# Reading a nanobody interface with Flowering-promoting factor 1-like protein 3

The target is Flowering-promoting factor 1-like protein 3 from Triticeae, the group of grasses that includes wheat and barley. The site considered here combines strands, a loop region and nearby helical residues.

Target sequence: MSGSGSGSGVWVFKNGVMQLQPEQPAAGRKALLYVPTGERMTTLELLERRLGAHGWERYYENRDIVQLHRRDGGIDLISLPRDFTKFRSTHMYDVVLKNRDSFKVVDVPT

The binder is a nanobody, a single antibody domain with three recognition loops called CDR1, CDR2 and CDR3. Its residues are numbered sequentially rather than by an antibody scheme.

Starting nanobody: QLQLVESGGGLVQAGGSMRLSCAASGFTSNAVVGWHRQAPGKQRELVAKIGGFNPHYDDSVKGRFTISRDNTKNTVYLQMNSLKVEDTAVYYCAAVVAETTISELYWGQGTQVTVSS

Folding the sequences together gives this model.
């Protein structure tokens, strides 16, 4: 799983040429759903609270990210952006991978 | 790119001791580093991890194994005492670094530990 994220635009390699593609609001946006309650994860505070119910606690943080670990779980970390507008589908799938029965990624109707 | 190199494995009699080392190259860090083991026919399981100053141990090794970290050498150690035959496994070092917005898991190649009765 690649860790490359997008910000104000995404460089892509197309037909031998690097091109800047601006990030756009997309039809078919993804959202992270907490399965036990059906809630969408819309803020860092909410997501962290739900992860906390499954044993995730803060391990490291700075002005850009918060990282969570489980004390008695595996070695995994979950990295979340402090600015939740930067929370992308790659973060969502990572949360699902590490909490398979508790979260899922869904499409947001447009 | 983080690379991990384990060393220190081998053959030891039950009741004996052994020290494994995991040297990291590339990044220095706020990594969580752990030792996992895989016995024949079994799933890989976490043995011990250390992140910052808080070690964690699987109950089967608590009191016998000690994980420690030398940040000046980017090296994590697993001191294994009072070894039992059931500790026989391939031991893997793993690390997760906080360098990206998505955590990435890195594994070493593994080192065999064999405990004879």
């Amino acid at each position: 799983m690649s860790g490359s994220g997008s910000g104000s635009g995404v460089w892509v390699f197309k037909n031998g040429v690097m091109q800047l593609q601006p990030e756009q609001p997309a039809a078919g946006r993804k959202a992270l759903l907490y399965v036990p309650t059906g809630e969408r994860m819309t803020t860092l505070e909410l997501l962290e609270r739900r992860l906390g119910a499954h044993g995730w606690e803060r391990y490291y943080e700075n002005r850009d990210i918060v990282q969570l670990h489980r004390r008695d779980g595996g070695i995994d970390l979950i990295s979340l952006p402090r600015d939740f507008t930067k929370f992308r589908s790659t973060h969502m799938y990572d949360v699902v991978l590490k909490n398979r029965d508790s979260f899922k990624v869904v499409d947001v109707p447009t | 790119q983080l690379q991990l190199v384990e060393s220190g494995g081998g053959l030891v009699q039950a009741g004996g001791s052994m020290r494994l080392s995991c040297a990291a190259s590339g990044f220095t860090s706020n990594a969580v580093v752990g030792w996992h083991r895989q016995a024949p026919g079994k799933q890989r399981e976490l043995v011990a991890k250390i992140g910052g100053f808080n070690p964690h141990y699987d109950d089967s090794v608590k009191g016998r194994f000690t994980i420690s970290r030398d940040n000046t050498k980017n090296t994590v150690y697993l001191q294994m005492n009072s070894l039992k035959v059931e500790d026989t496994a391939v031991y893997y070092c793993a690390a997760v670094v906080a360098e990206t917005t998505i955590s990435e898991l890195y594994w070493g190649q593994g080192t065999q530990v064999t405990v004879s009765s």

Every structure and outcome described here comes from computational prediction, and none has been measured. In each round a script makes a replacement in the current lead, meaning the best design so far. The starting nanobody cannot be placed on the target with confidence.

## The middle and base of CDR3

Round 1 tries I102G, removing a branched hydrophobic side chain from CDR3. With the starting pose uncertain, binder Ile102 has no assignable contacts. The variant seems, in the prediction, to bind less strongly than the current lead. Its placement is also uncertain, so contacts cannot explain the loss.

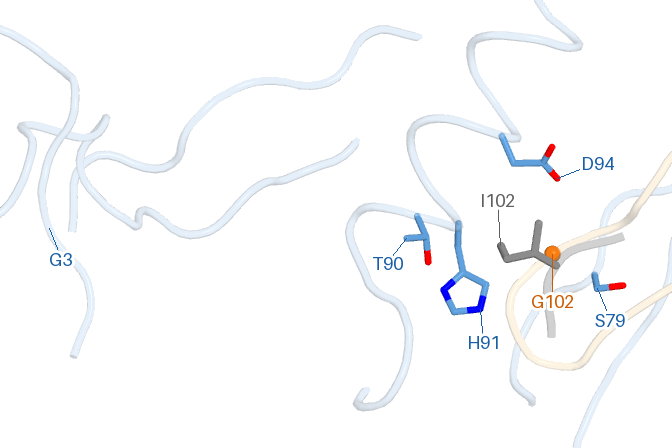
I102G near target Ser79, Thr90, His91 and Asp94, with the old side chain in gray, the new residue in orange and target residues in blue. The close-ups each come from a single predicted structure, whose polar contacts are dashed; the text counts only contacts that most of the models share.

Round 2 makes A95T at the base of CDR3, where binder Ala95 likewise has no known partners. The replacement yields a binder predicted to grip less firmly. Threonine is bulkier and more polar, but without a reliable pose the cause stays open.

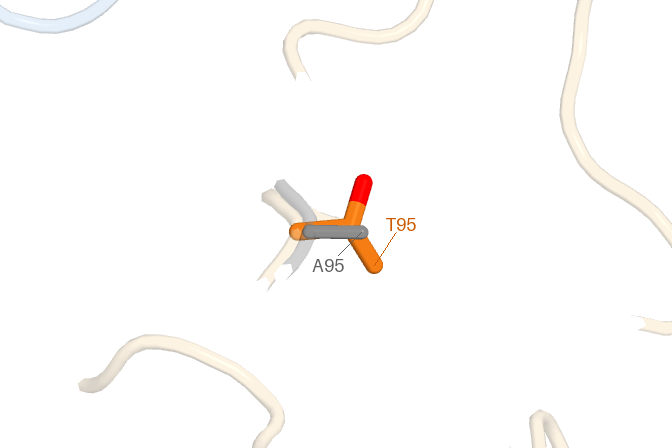
A95T, with the old binder laid onto the new pose and no target residue close enough to draw.

## The CDR2 loop

Round 3 tests G52S, adding a small side chain at binder Gly52, whose contacts are unresolved. Following this replacement, the binder is predicted to bind more strongly, and it becomes the current lead. The model now settles on a pose in which Ser52 makes a backbone hydrogen bond to target Tyr59. Glycine is unusually flexible, so replacing it may steady the loop against this strand.

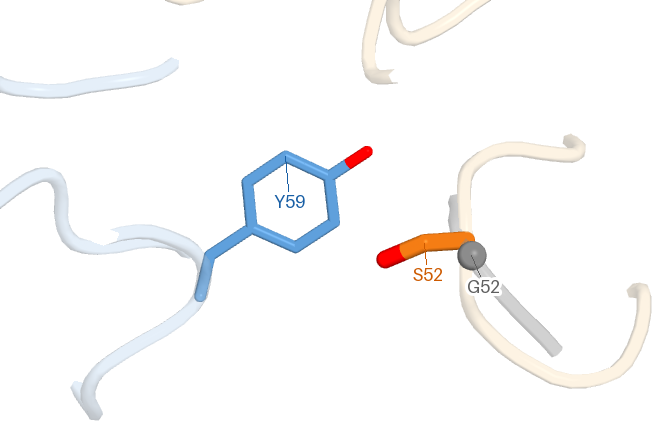
G52S beside target Tyr59.

## CDR3 along the strands and helical residues

Round 4 returns to I102G, now with binder Ile102 resting against target Thr90 and His91. Checked in silico, it looks like a wash, and isoleucine stays. Gly102 makes a backbone hydrogen bond to target Ser79, which may offset the lost packing. Compare round 1: the same replacement can fare differently in a different background.

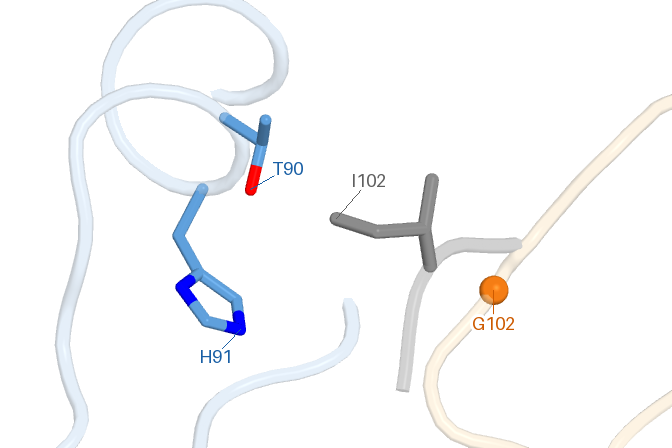
I102G beside target Thr90 and His91.

Round 5 tries E99S. Binder Glu99 lies against target Tyr60 and makes a backbone hydrogen bond to target Gln67. It seems from the model that this variant binds less strongly than the current lead. Ser99 only grazes target Gln67 and Ser79, and binder Thr100 loses its backbone hydrogen bond to Ser79. New packing between binder Leu46 and target Gly74 apparently does not compensate. Glutamate may help position this stretch of CDR3.

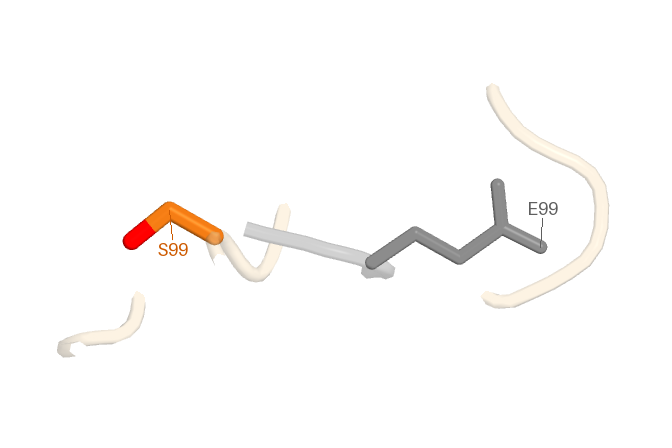
E99S, with the old binder laid onto the new pose and no target residue near enough to show.

Round 6 makes A98N, where binder Ala98 lightly brushes target Tyr59, Gln67 and Leu77. This yields a binder expected to hold the target less firmly. Asn98 packs against Gln67, while binder Asn30 and Ser52 gain hydrogen bonds to Gln67 and Tyr59, respectively. However, the backbone bond from binder Thr100 to target Ser79 disappears again, suggesting that the larger residue shifts the loop.

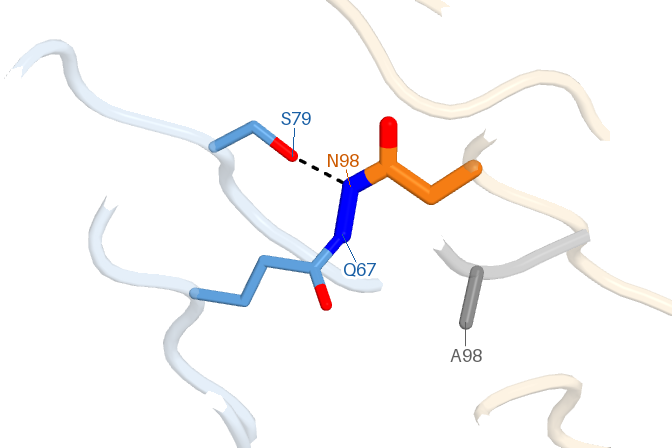
A98N near target Gln67 and Ser79, with the old binder laid onto the new pose.

Round 7 tests V97S. Binder Val97 makes only glancing contact with target Gln67. Following the replacement, computed binding is stronger, and V97S joins G52S in the current lead. Ser97 merely skims target Gln67 and Leu77, so direct contacts do not explain the gain. A polar side chain may suit this lightly packed position better than a hydrophobic one.

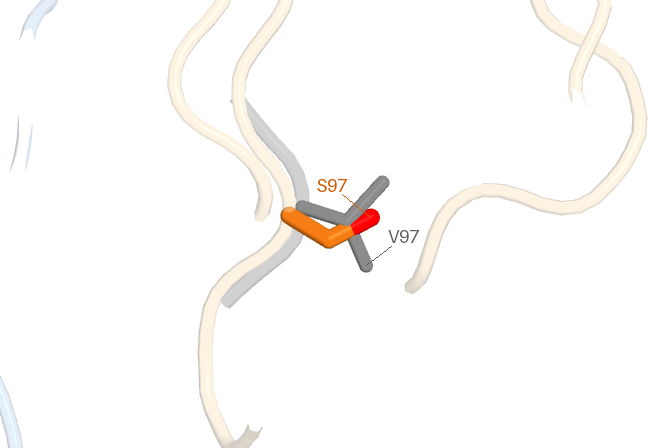
V97S, with the old binder overlaid on the new pose and no target residue within drawing distance.

## CDR2 at the aromatic strand

Round 8 tries S52L. Binder Ser52 both packs against target Tyr59 and makes a backbone hydrogen bond to it. In silico the exchange looks even, so serine stays. Leu52 preserves both interactions and also reaches target Tyr60. Since that extra contact brings no clear advantage, the backbone arrangement probably matters more here than side-chain size.

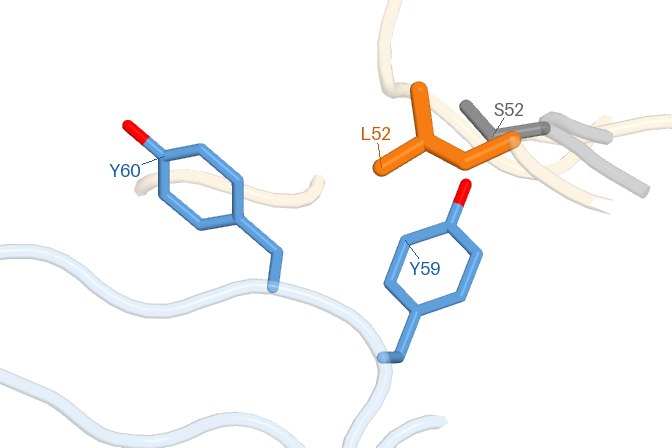
S52L beside target Tyr59 and Tyr60.

## The flank and centre of CDR3

Round 9 makes Y106V, replacing binder Tyr106, which has no persistent contact with the target. The variant appears, by prediction, to bind far less strongly than the current lead. It can no longer be placed reliably. Lost target contacts cannot account for this, but the aromatic ring may support the shape of CDR3 from within the nanobody.

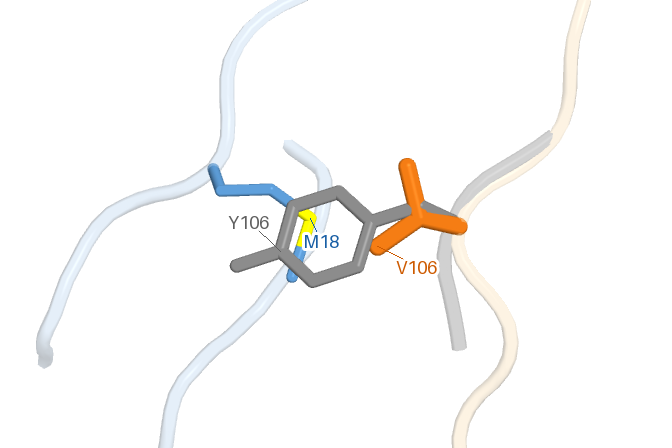
Y106V near target Met18, with the variant laid onto the earlier design's pose.

Round 10 tests E99W, putting a large aromatic residue where binder Glu99 meets target Tyr60 and Gln67. It yields a binder whose modelled grip is far weaker. Trp99 loses the Tyr60 packing and the backbone bond, keeping only a faint contact with Gln67, while binder Lys49 gains packing against target Arg71. Neither serine nor tryptophan substitutes for glutamate, which suggests that its shape or charge matters.

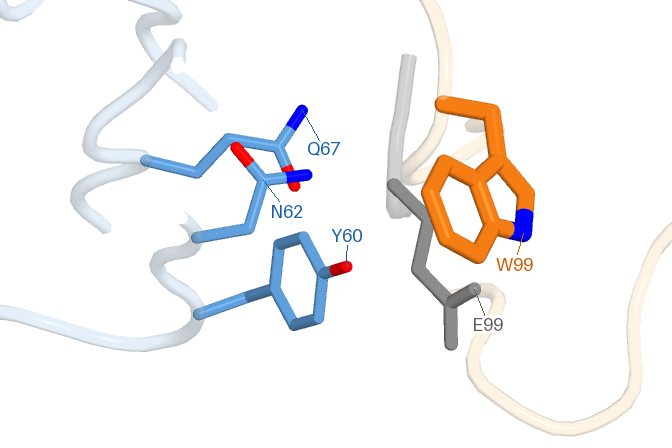
E99W with target Tyr60, Asn62 and Gln67.

## CDR2 and the target loop

Round 11 tries K49T. Binder Lys49 hydrogen-bonds to the backbone of target Arg70, Arg71, Gly73 and Gly74, and leans on Ile75. Following K49T, the binder is predicted to bind about as strongly as before, and lysine stays. Thr49 keeps the Gly73 bond and Ile75 packing, and binder His56 now packs against Gly73. That contact may compensate, or the lost bonds may be worth little because water competes for the same groups.

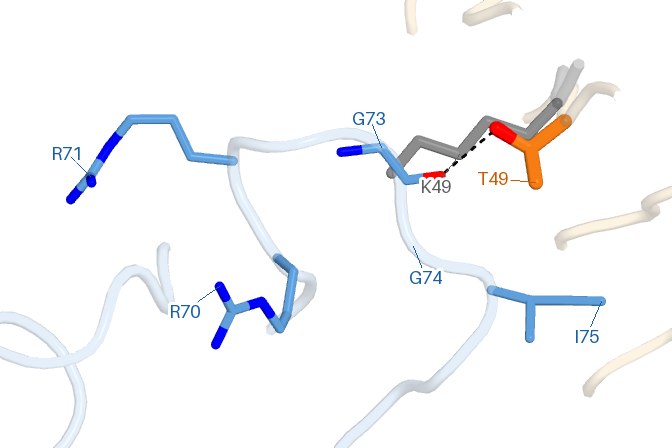
K49T with target Arg70, Arg71, Gly73, Gly74 and Ile75.

## CDR3 across the strands and the hydrophobic patch

Round 12 revisits A98N in the lead carrying Ser97, where binder Ala98 sits against target Tyr59. Checked in silico, it looks like a downgrade. Asn98 packs against target Tyr60 instead. Binder Ser97 and Thr101 gain backbone hydrogen bonds to target Gln67 and His91, respectively, and binder Ile102 gains packing with target Thr90. Yet binder Glu99 and Thr100 lose backbone bonds to Gln67. As in round 6, asparagine seems to rearrange the loop at a cost that new contacts do not repay.

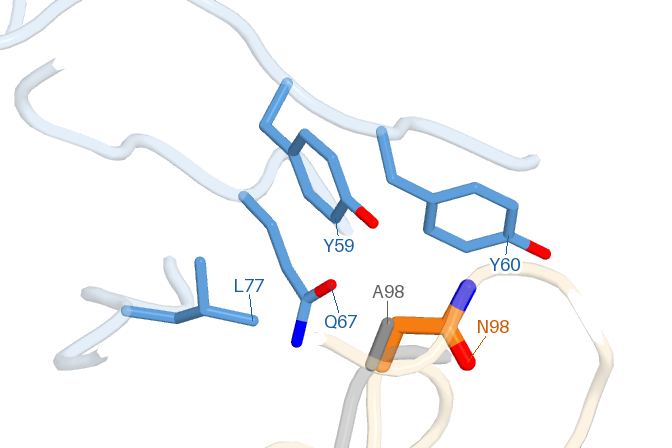
A98N among target Tyr59, Tyr60, Gln67 and Leu77.

Round 13 makes V96A, trimming binder Val96 where it touches target Ile75 and Leu77. It seems from the prediction that this variant binds far more strongly, and V96A is carried into the current lead. Ala96 keeps only the Leu77 contact, and binder Ser103 loses hydrogen bonds to target Gln67 and Ser79. These losses do not explain the gain. One inference is that valine crowds this hydrophobic patch, whereas alanine lets the surfaces settle together.

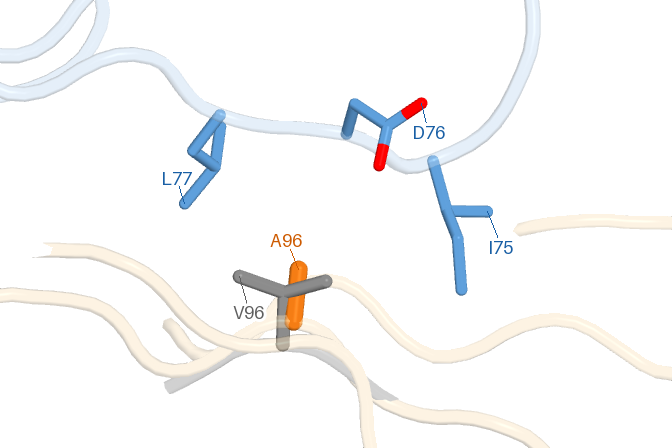
V96A beside target Ile75, Asp76 and Leu77.

Round 14 tests A96Y, introducing an aromatic ring where binder Ala96 meets target Leu77. The replacement yields a binder predicted to grip far less firmly. No dependable pose remains, which is consistent with there being too little room for tyrosine.

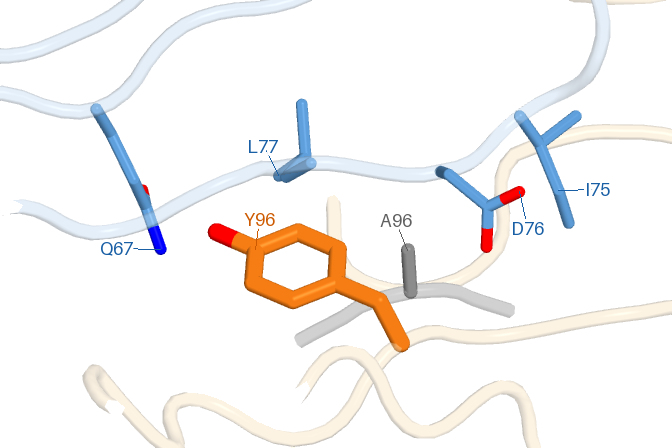
A96Y near target Gln67, Ile75, Asp76 and Leu77, with the variant laid onto the earlier design's pose.

Round 15 repeats E99S, with binder Glu99 still packing against target Tyr60 and making its backbone bond to target Gln67. Following the replacement, predicted binding is far weaker. Ser99 retains both interactions, so the contacts leave the drop unexplained. Glutamate's length or negative charge may contribute, although no salt bridge is seen.

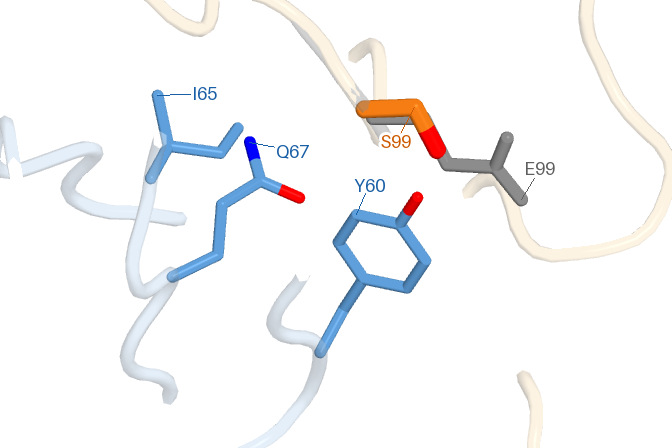
E99S with target Tyr60, Ile65 and Gln67.

Round 16 tries A96L, enlarging the side chain of binder Ala96 that rests on target Leu77. Checked computationally, it looks like a large downgrade. The variant cannot be placed with confidence. Leucine is chemically suited to a hydrophobic patch, so size is the likelier problem: valine, tyrosine and leucine all fare much worse here than alanine.

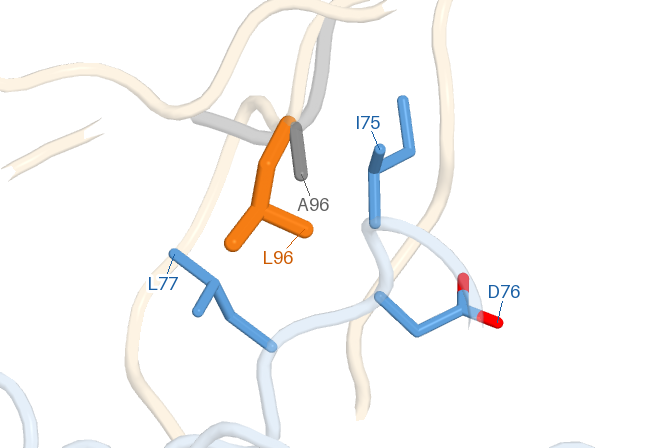
A96L near target Ile75, Asp76 and Leu77, with the variant laid onto the earlier design's pose.

Round 17 makes S97T, where binder Ser97 now has a backbone hydrogen bond to target Gln67. In the model, the variant seems to bind about as strongly as the current lead, so serine stays. Thr97 only brushes target Gln67 and Leu77. Threonine is branched like valine but carries a hydroxyl like serine, so its tolerance suggests that polarity is the useful property here.

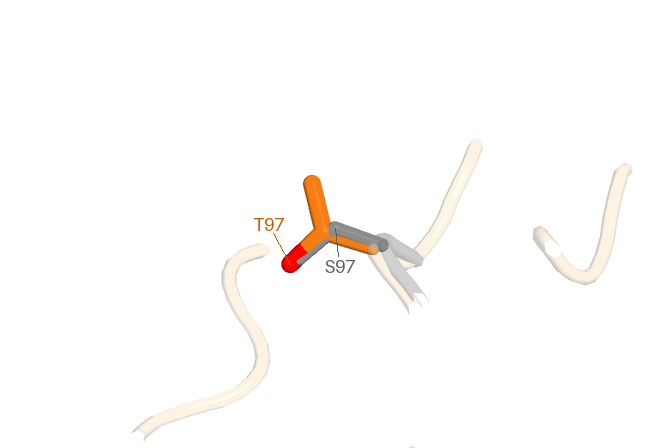
S97T, with no target residue close enough to draw.

## The interface as a whole

The best design is G52S+V96A+V97S. It is predicted to bind far more strongly than the starting nanobody, and its interface is modelled with confidence.

Final nanobody: QLQLVESGGGLVQAGGSMRLSCAASGFTSNAVVGWHRQAPGKQRELVAKIGSFNPHYDDSVKGRFTISRDNTKNTVYLQMNSLKVEDTAVYYCAAASAETTISELYWGQGTQVTVSS

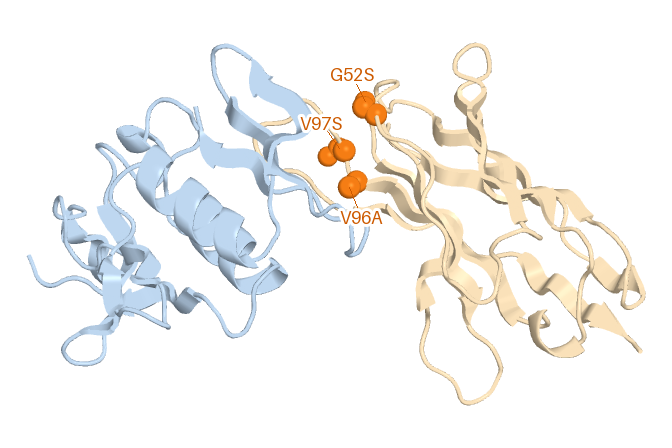
The final complex, with the target in pale blue, the binder in pale orange and the side chains changed by G52S+V96A+V97S as orange spheres.

The predictions favor a binder that combines backbone hydrogen bonds to the target's strands with close packing over its hydrophobic patch. Binder Asn30, Val32, Ser52 and Phe53 gather around target Tyr59, while binder Ser97 and Glu99 make backbone bonds to target Gln67, and binder Thr100 to target Ser79. The patch formed by target Ile75 and Leu77 is covered by binder Val32, Lys49, Ala96, Ser103 and Leu105. Binder Ile102 and Ser103 reach the helical residues.

Among the binder positions tested, the clearest predicted preferences are a small alanine at 96, glutamate at 99 and tyrosine at 106, even though that tyrosine has no steady target contact. The models also favor serine or threonine at 97, alanine at 98, and serine or leucine over glycine at 52. Position 49 accepts lysine or threonine, and 102 tolerates glycine once Ser52 is present. The predictions argue against bulk at 96, serine or tryptophan at 99, asparagine at 98, valine at 106 and, on the less certain evidence of the starting design, threonine at 95.